# A minibinder against a Clostridium sigma factor

A tyrosine stands out on one helix of this target, with glutamates on one side and a methionine-bearing hydrophobic patch on the other. The target is a sigma-70 family RNA polymerase sigma factor from Clostridium, possibly a single domain of it. All structures and effects here are computed predictions of the binding interface, and none is measured.

Target sequence: MYLYKIAYSYVKNEEDALEIIQECTYRAMLNIKSIKNIASFKYWLTRIVINCSLDFIKNNKKICPLNDEIEISSRREGVSIDEKLDLYNAIDILRDNYKTVIILKYFNDMTIESIANVMNIPENTVKTYLRRAKENLNKILKEDYLNE

Starting binder, a 94-residue design with two helices: MTMRELRRALLRMALAVLDLWFDAMMRRYEEAMERREERRRRRREEGDEEEVEELEEEDERLWDAAERRYEGRIERAERRYEALEEMLEEEERQ

Here is the predicted structure of the unmutated complex.
Amino acid sequence: MYLYKIAYSYVKNEEDALEIIQECTYRAMLNIKSIKNIASFKYWLTRIVINCSLDFIKNNKKICPLNDEIEISSRREGVSIDEKLDLYNAIDILRDNYKTVIILKYFNDMTIESIANVMNIPENTVKTYLRRAKENLNKILKEDYLNE
Amino acid sequence: MTMRELRRALLRMALAVLDLWFDAMMRRYEEAMERREERRRRRREEGDEEEVEELEEEDERLWDAAERRYEGRIERAERRYEALEEMLEEEERQ
């Protein structure tokens, strides 16, 4: 389910991702009568899950005793836990627009055209955001490396 | 697909997501409990009884805080579940 993959990209744990989708579907139900065109439903719903994900992060920055986001990231592929944590932490620091284009493009394999439609911005702006997001990630990761 | 069919599909997805959310919350809770019990057990095997008592006190405080946090979320989820079921029942009558 693509909504789950998007939400998971933001919060990196199952419980929080499902809570985001719960909010997203609830908001969608309250507002579905305002849709002008059924063909745009997928982009409309994707915008809602992005906004719910960003709101969730803003409202839930404090560590909960049952919250173990870091442990979820460590299990998979033989990449060291420190390198994966550094990347996720770097993405978390990005501005919302930069964070979103990275997540949609590289974690969710969306095309530039689809991202532009979802975010309601020109394709050239998406390309600019991707370039700037990657530059900011490189600075953050290089700075951490140099400050060892 | 008609707008009515789309609304019904969205309602059914919303209800299913609530069920999955409850399941995921319970799994995370159980996994956290297991990790904390294992930490206390390991310290006891090392003979550090004073540290075990400190961990037990810390775990109790964290449990109380977690319970308060989740209580409000559970109550909100239950109200939303009831509202969504009512919407689905109304939609099926039409």

Changes always refer to the binder. Each candidate is built on and compared with the reference, the best design so far.

## 1. L18->F

Binder L18, on the first helix, rests against target Q22. If L18->F is made, binding is likely to be comparable, and the reference stays. The ring only grazes Q22, while binder W21 comes into contact with that glutamine, perhaps making up the difference.

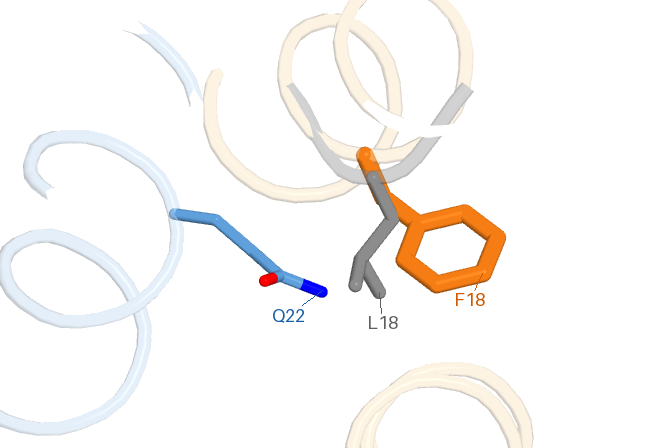
L18->F beside target Q22, with the old side chain gray, the new one orange and target residues blue. The close-ups each come from a single predicted structure, whose polar contacts are dashed; the discussion ignores those that don't recur across predictions.

## 2. R7->S/R80->L

Binder R7, on the first helix, touches target I32. R80, on the second, forms a salt bridge with target E23 and lies against Y26. This pair is predicted to weaken the interaction and is dropped. Serine hardly reaches the target, and leucine meets Q22 and Y26 but cannot pair with E23. Either loss could be responsible.

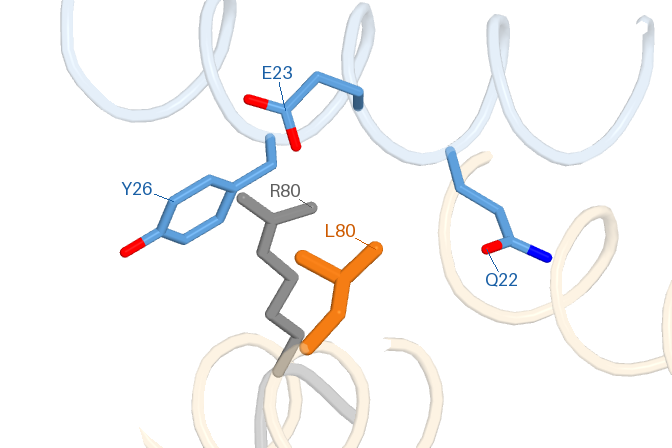
R80->L with target Q22, E23 and Y26.

## 3. Y70->F

Binder Y70, on the second helix, leans on target L66. Y70->F strengthens modelled binding and becomes the reference. Phenylalanine itself keeps no lasting target contact, but binder W21 gains a hydrogen bond to target E19, and R80 one to Q22. Removing the hydroxyl may let the helices settle differently, so the benefit looks indirect.

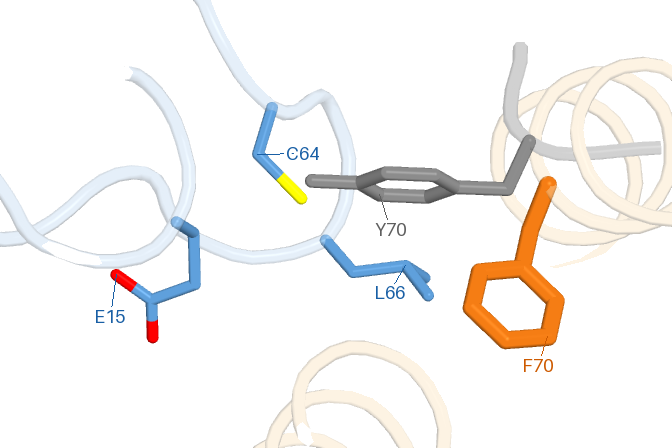
Y70->F with target E15, C64 and L66.

## 4. R73->M

Binder R73, on the second helix, forms a salt bridge with target E19. With R73->M, predicted binding comes out far weaker than for the reference, which stays. Methionine scarcely reaches E19, and the hydrogen bond from binder W21 to that glutamate disappears too. A long but neutral side chain apparently cannot replace the positive charge.

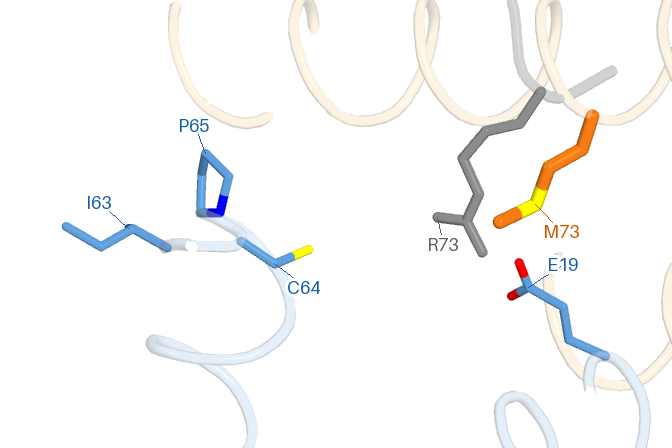
R73->M with target E19, I63, C64 and P65.

## 5. M13->Y

Binder M13, on the first helix, touches target M1. If M13->Y is made, binding is expected to be much the same, so it is not kept. Tyrosine reaches both M1 and T25, but binder L10 and A14 lose nearby contacts, which may cancel the gain.

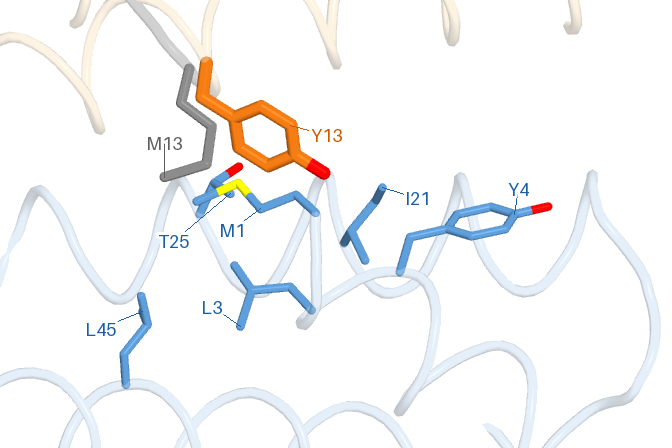
M13->Y with target M1, Y4, I21 and T25.

## 6. L84->E

Binder L84, late in the second helix, sits against target Y26 and M29. L84->E is predicted to weaken the interaction greatly and is dropped. Glutamate keeps M29 but loses Y26, and the binder shifts on the target. A carboxylate is probably costly to hold against this hydrophobic surface.

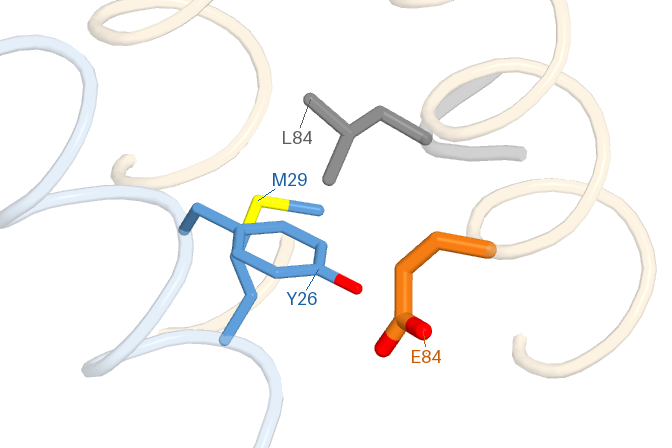
L84->E with target Y26 and M29.

## 7. A14->R/R80->L

Binder A14, on the first helix, touches target T25, while R80 engages Q22, E23 and Y26. Together these changes weaken computed binding, and neither is kept. The new arginine hydrogen-bonds to Q22 and lies along T25 and Y26, but the leucine only brushes Q22. Losing the E23 salt bridge may outweigh the additions, though the two effects cannot be separated.

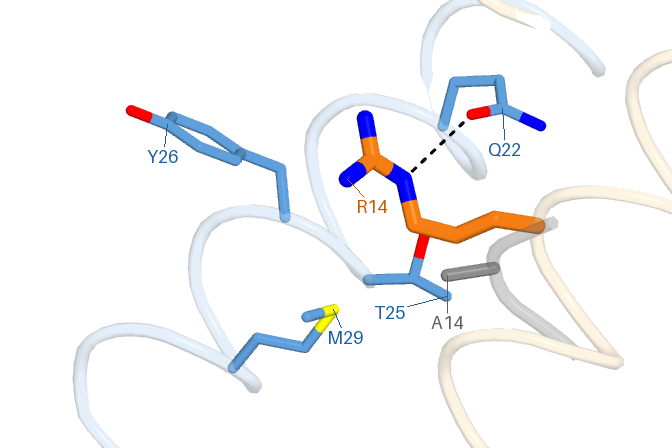
A14->R with target Q22, T25, Y26 and M29.

## 8. L11->Q

Binder L11, on the first helix, covers target M29. With L11->Q, modelled binding comes out far weaker, and the reference stands. Glutamine still touches M29, but the binder moves and its W21 loses the hydrogen bond to target E19. A polar amide seems a poor partner for methionine even when it reaches.

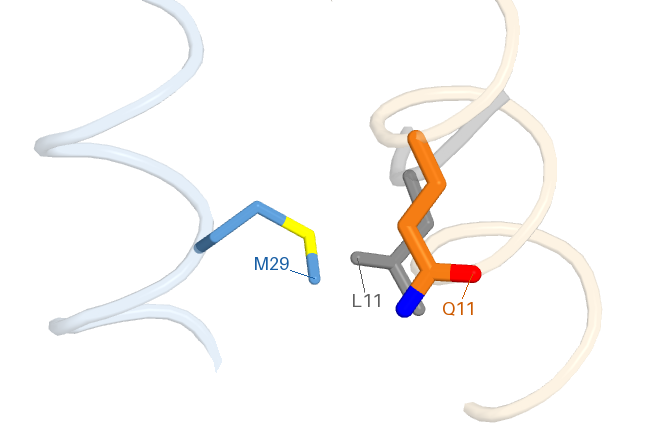
L11->Q with target M29.

## 9. R28->K

Binder R28, on the first helix, lies against target E15 and forms a salt bridge with it. If R28->K is made, binding is likely to be comparable, so arginine stays. Lysine keeps the charge but only skims target E15 and N67. This suggests that the close pairing at this edge contributes little.

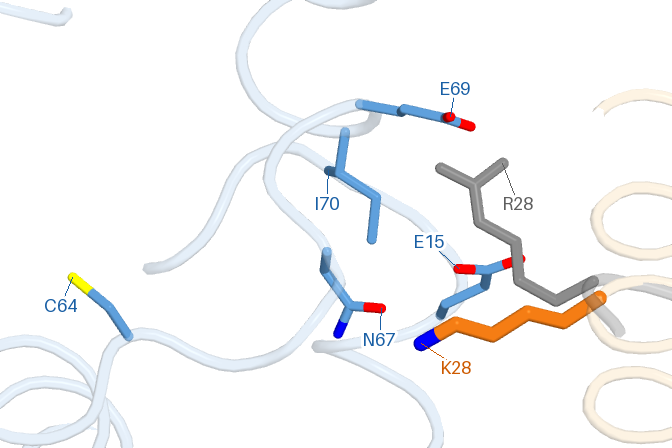
R28->K with target E15, C64 and N67.

## 10. L20->W/E31->R

Both positions are on the binder's first helix: L20 touches target L18, and E31 has no stable target contact. The pair is predicted to strengthen the interaction and becomes the reference. Tryptophan spreads across target Y4, L18 and I21, and arginine forms a salt bridge with E15. Wider hydrophobic coverage and a better charge match are both plausible causes.

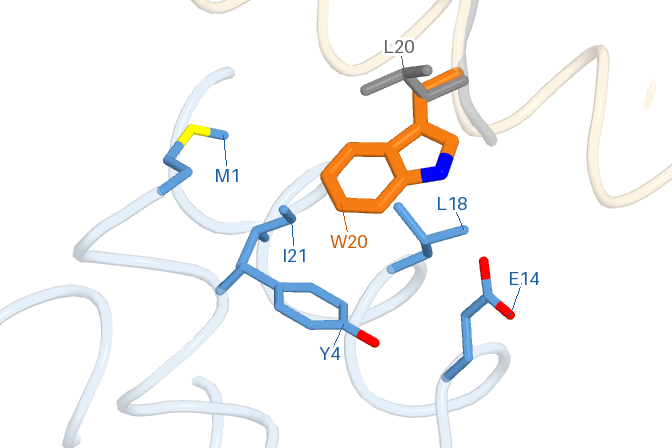
L20->W with target Y4, L18 and I21.

## 11. M13->Y/Y81->F

Binder M13 now touches target M1 and T25, while Y81, on the second helix, makes no regular target contact. These changes sharply weaken computed binding and are dropped. Y13 meets the same residues and F81 stays off the target, so the contacts offer no explanation. M13->Y alone made little difference earlier, so the cause could be Y81->F or a poor fit between Y13 and the newer reference.

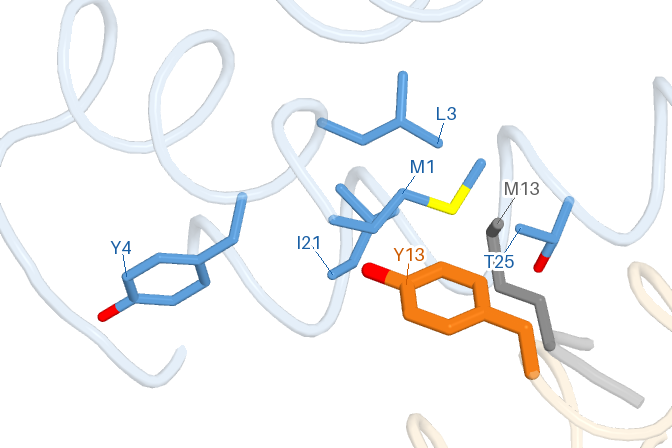
M13->Y with target M1, Y4, I21 and T25.

## 12. R80->N

Binder R80 hydrogen-bonds to target Q22, pairs with E23 and lies against Y26. With R80->N, predicted binding comes out far weaker, and arginine stays. Asparagine retains only a faint touch on Q22. Like leucine in the earlier pairs, it is shorter and uncharged, which suggests that this position needs both reach and positive charge.

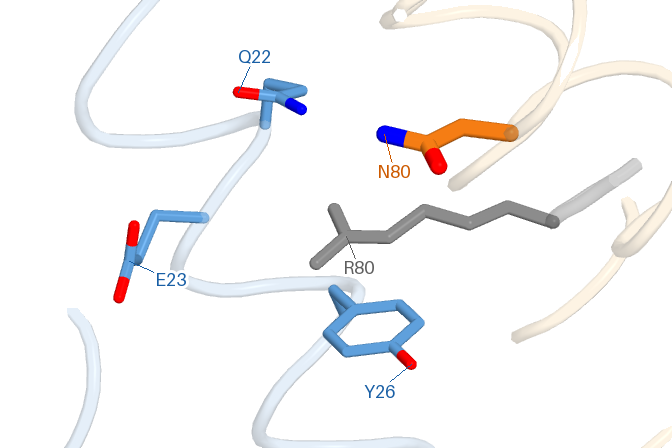
R80->N with target Q22, E23 and Y26.

## 13. R36->K/D59->E

Neither binder R36, on the first helix, nor D59, on the second, holds a contact with the target. If R36->K/D59->E is made, binding is expected to be similar, and the reference remains. Both replacements preserve charge and stay clear of the target, which probably explains the small effect.

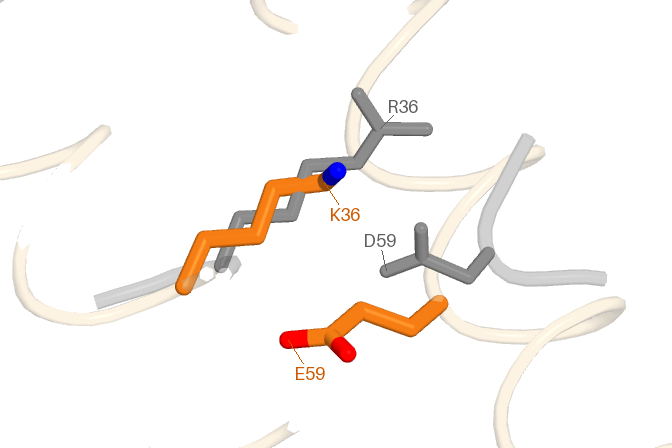
R36->K/D59->E, with no target residue near enough to be drawn.

## 14. M3->L/L10->F

Early in the binder's first helix, M3 touches target I38, and L10 nestles against A28, M29 and F41. This pair is predicted to weaken the interaction and is dropped. Leucine adds target K36 and N37, and phenylalanine adds T25, I32 and L45, but binder M13 and A14 lose T25. The ring may crowd out its neighbours, although neither change is tested alone.

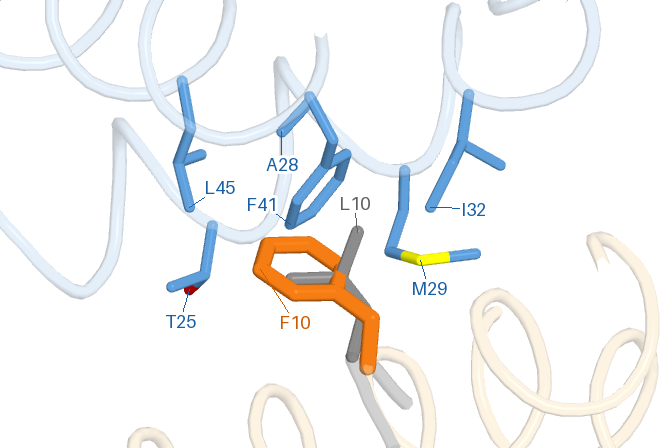
L10->F with target T25, A28, M29, I32, F41 and L45.

## 15. V17->I/R31->E

On the binder's first helix, V17 touches target M1, I21 and Q22, and R31 pairs with E15. These changes leave modelled binding about as it is and are not kept. Isoleucine adds T25, while glutamate gives up the salt bridge. Either the effects offset each other, or both are small and W20 supplies most of the gain in candidate 10.

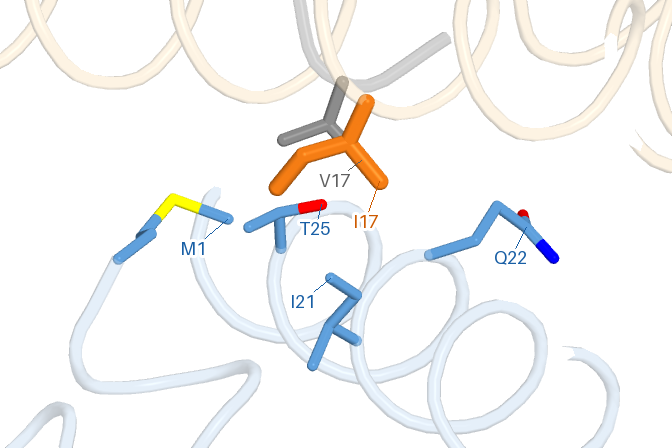
V17->I with target M1, I21, Q22 and T25.

## 16. V17->W

Binder V17 sits among target M1, I21 and Q22. With V17->W, predicted binding comes out far weaker, and valine stays. Tryptophan touches the same residues, but the binder shifts, its L6 leaving target F41 and its L10 leaving A28. The space seems to accept isoleucine but not a bulky indole.

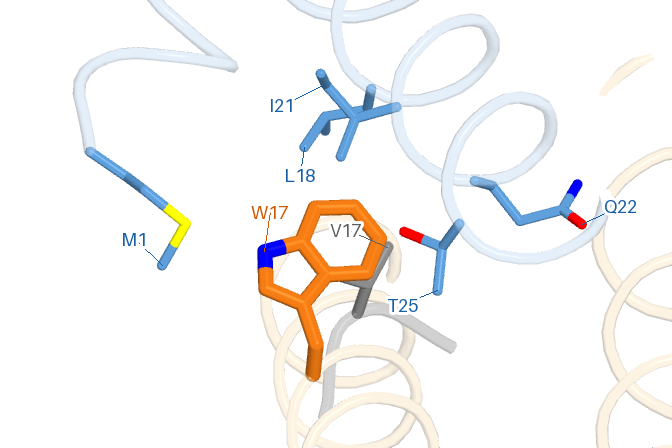
V17->W with target M1, L18, I21, Q22 and T25.

## The resulting design

The best design is candidate 10, carrying L20->W/E31->R/Y70->F. Its interface is modelled with confidence, and its predicted binding is far better than that of the starting binder.

Final sequence: MTMRELRRALLRMALAVLDWWFDAMMRRYERAMERREERRRRRREEGDEEEVEELEEEDERLWDAAERRFEGRIERAERRYEALEEMLEEEERQ

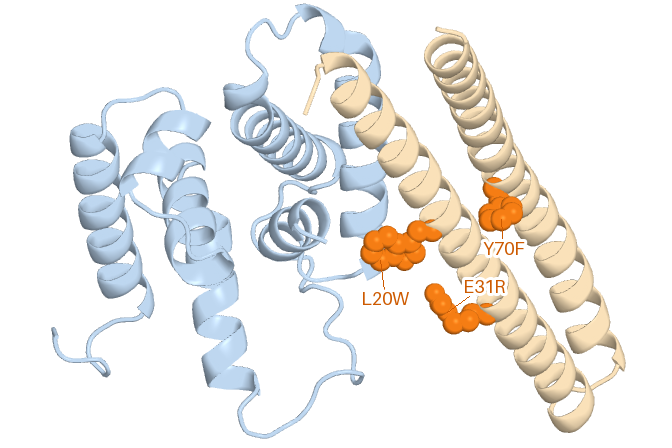
The whole final complex, with the target pale blue, the binder pale orange and the side chains that differ from the start as orange spheres.

## What the target wants

The predictions favor hydrophobic side chains along the binder's first helix, sized to their spaces. L6 and L10 cover the patch around target F41, while L11 and the second helix's L84 cover M29, with L84 also meeting Y26. Position 17 suits valine or isoleucine, and position 20 has room for tryptophan across target Y4, L18 and I21. Away from direct contact, phenylalanine is favored over tyrosine at position 70.

They also favor long, positive side chains facing the target's glutamates, above all R73 at E19, where binder W21 adds a hydrogen bond, and R80 at Q22, E23 and Y26. The salt bridges from positions 28 and 31 to target E15 appear less important.

The predictions argue against polar or acidic residues at 11 and 84, neutral replacements at 73 and 80, and a large ring at 17. Extra contacts are no reliable gain when neighbouring residues lose theirs.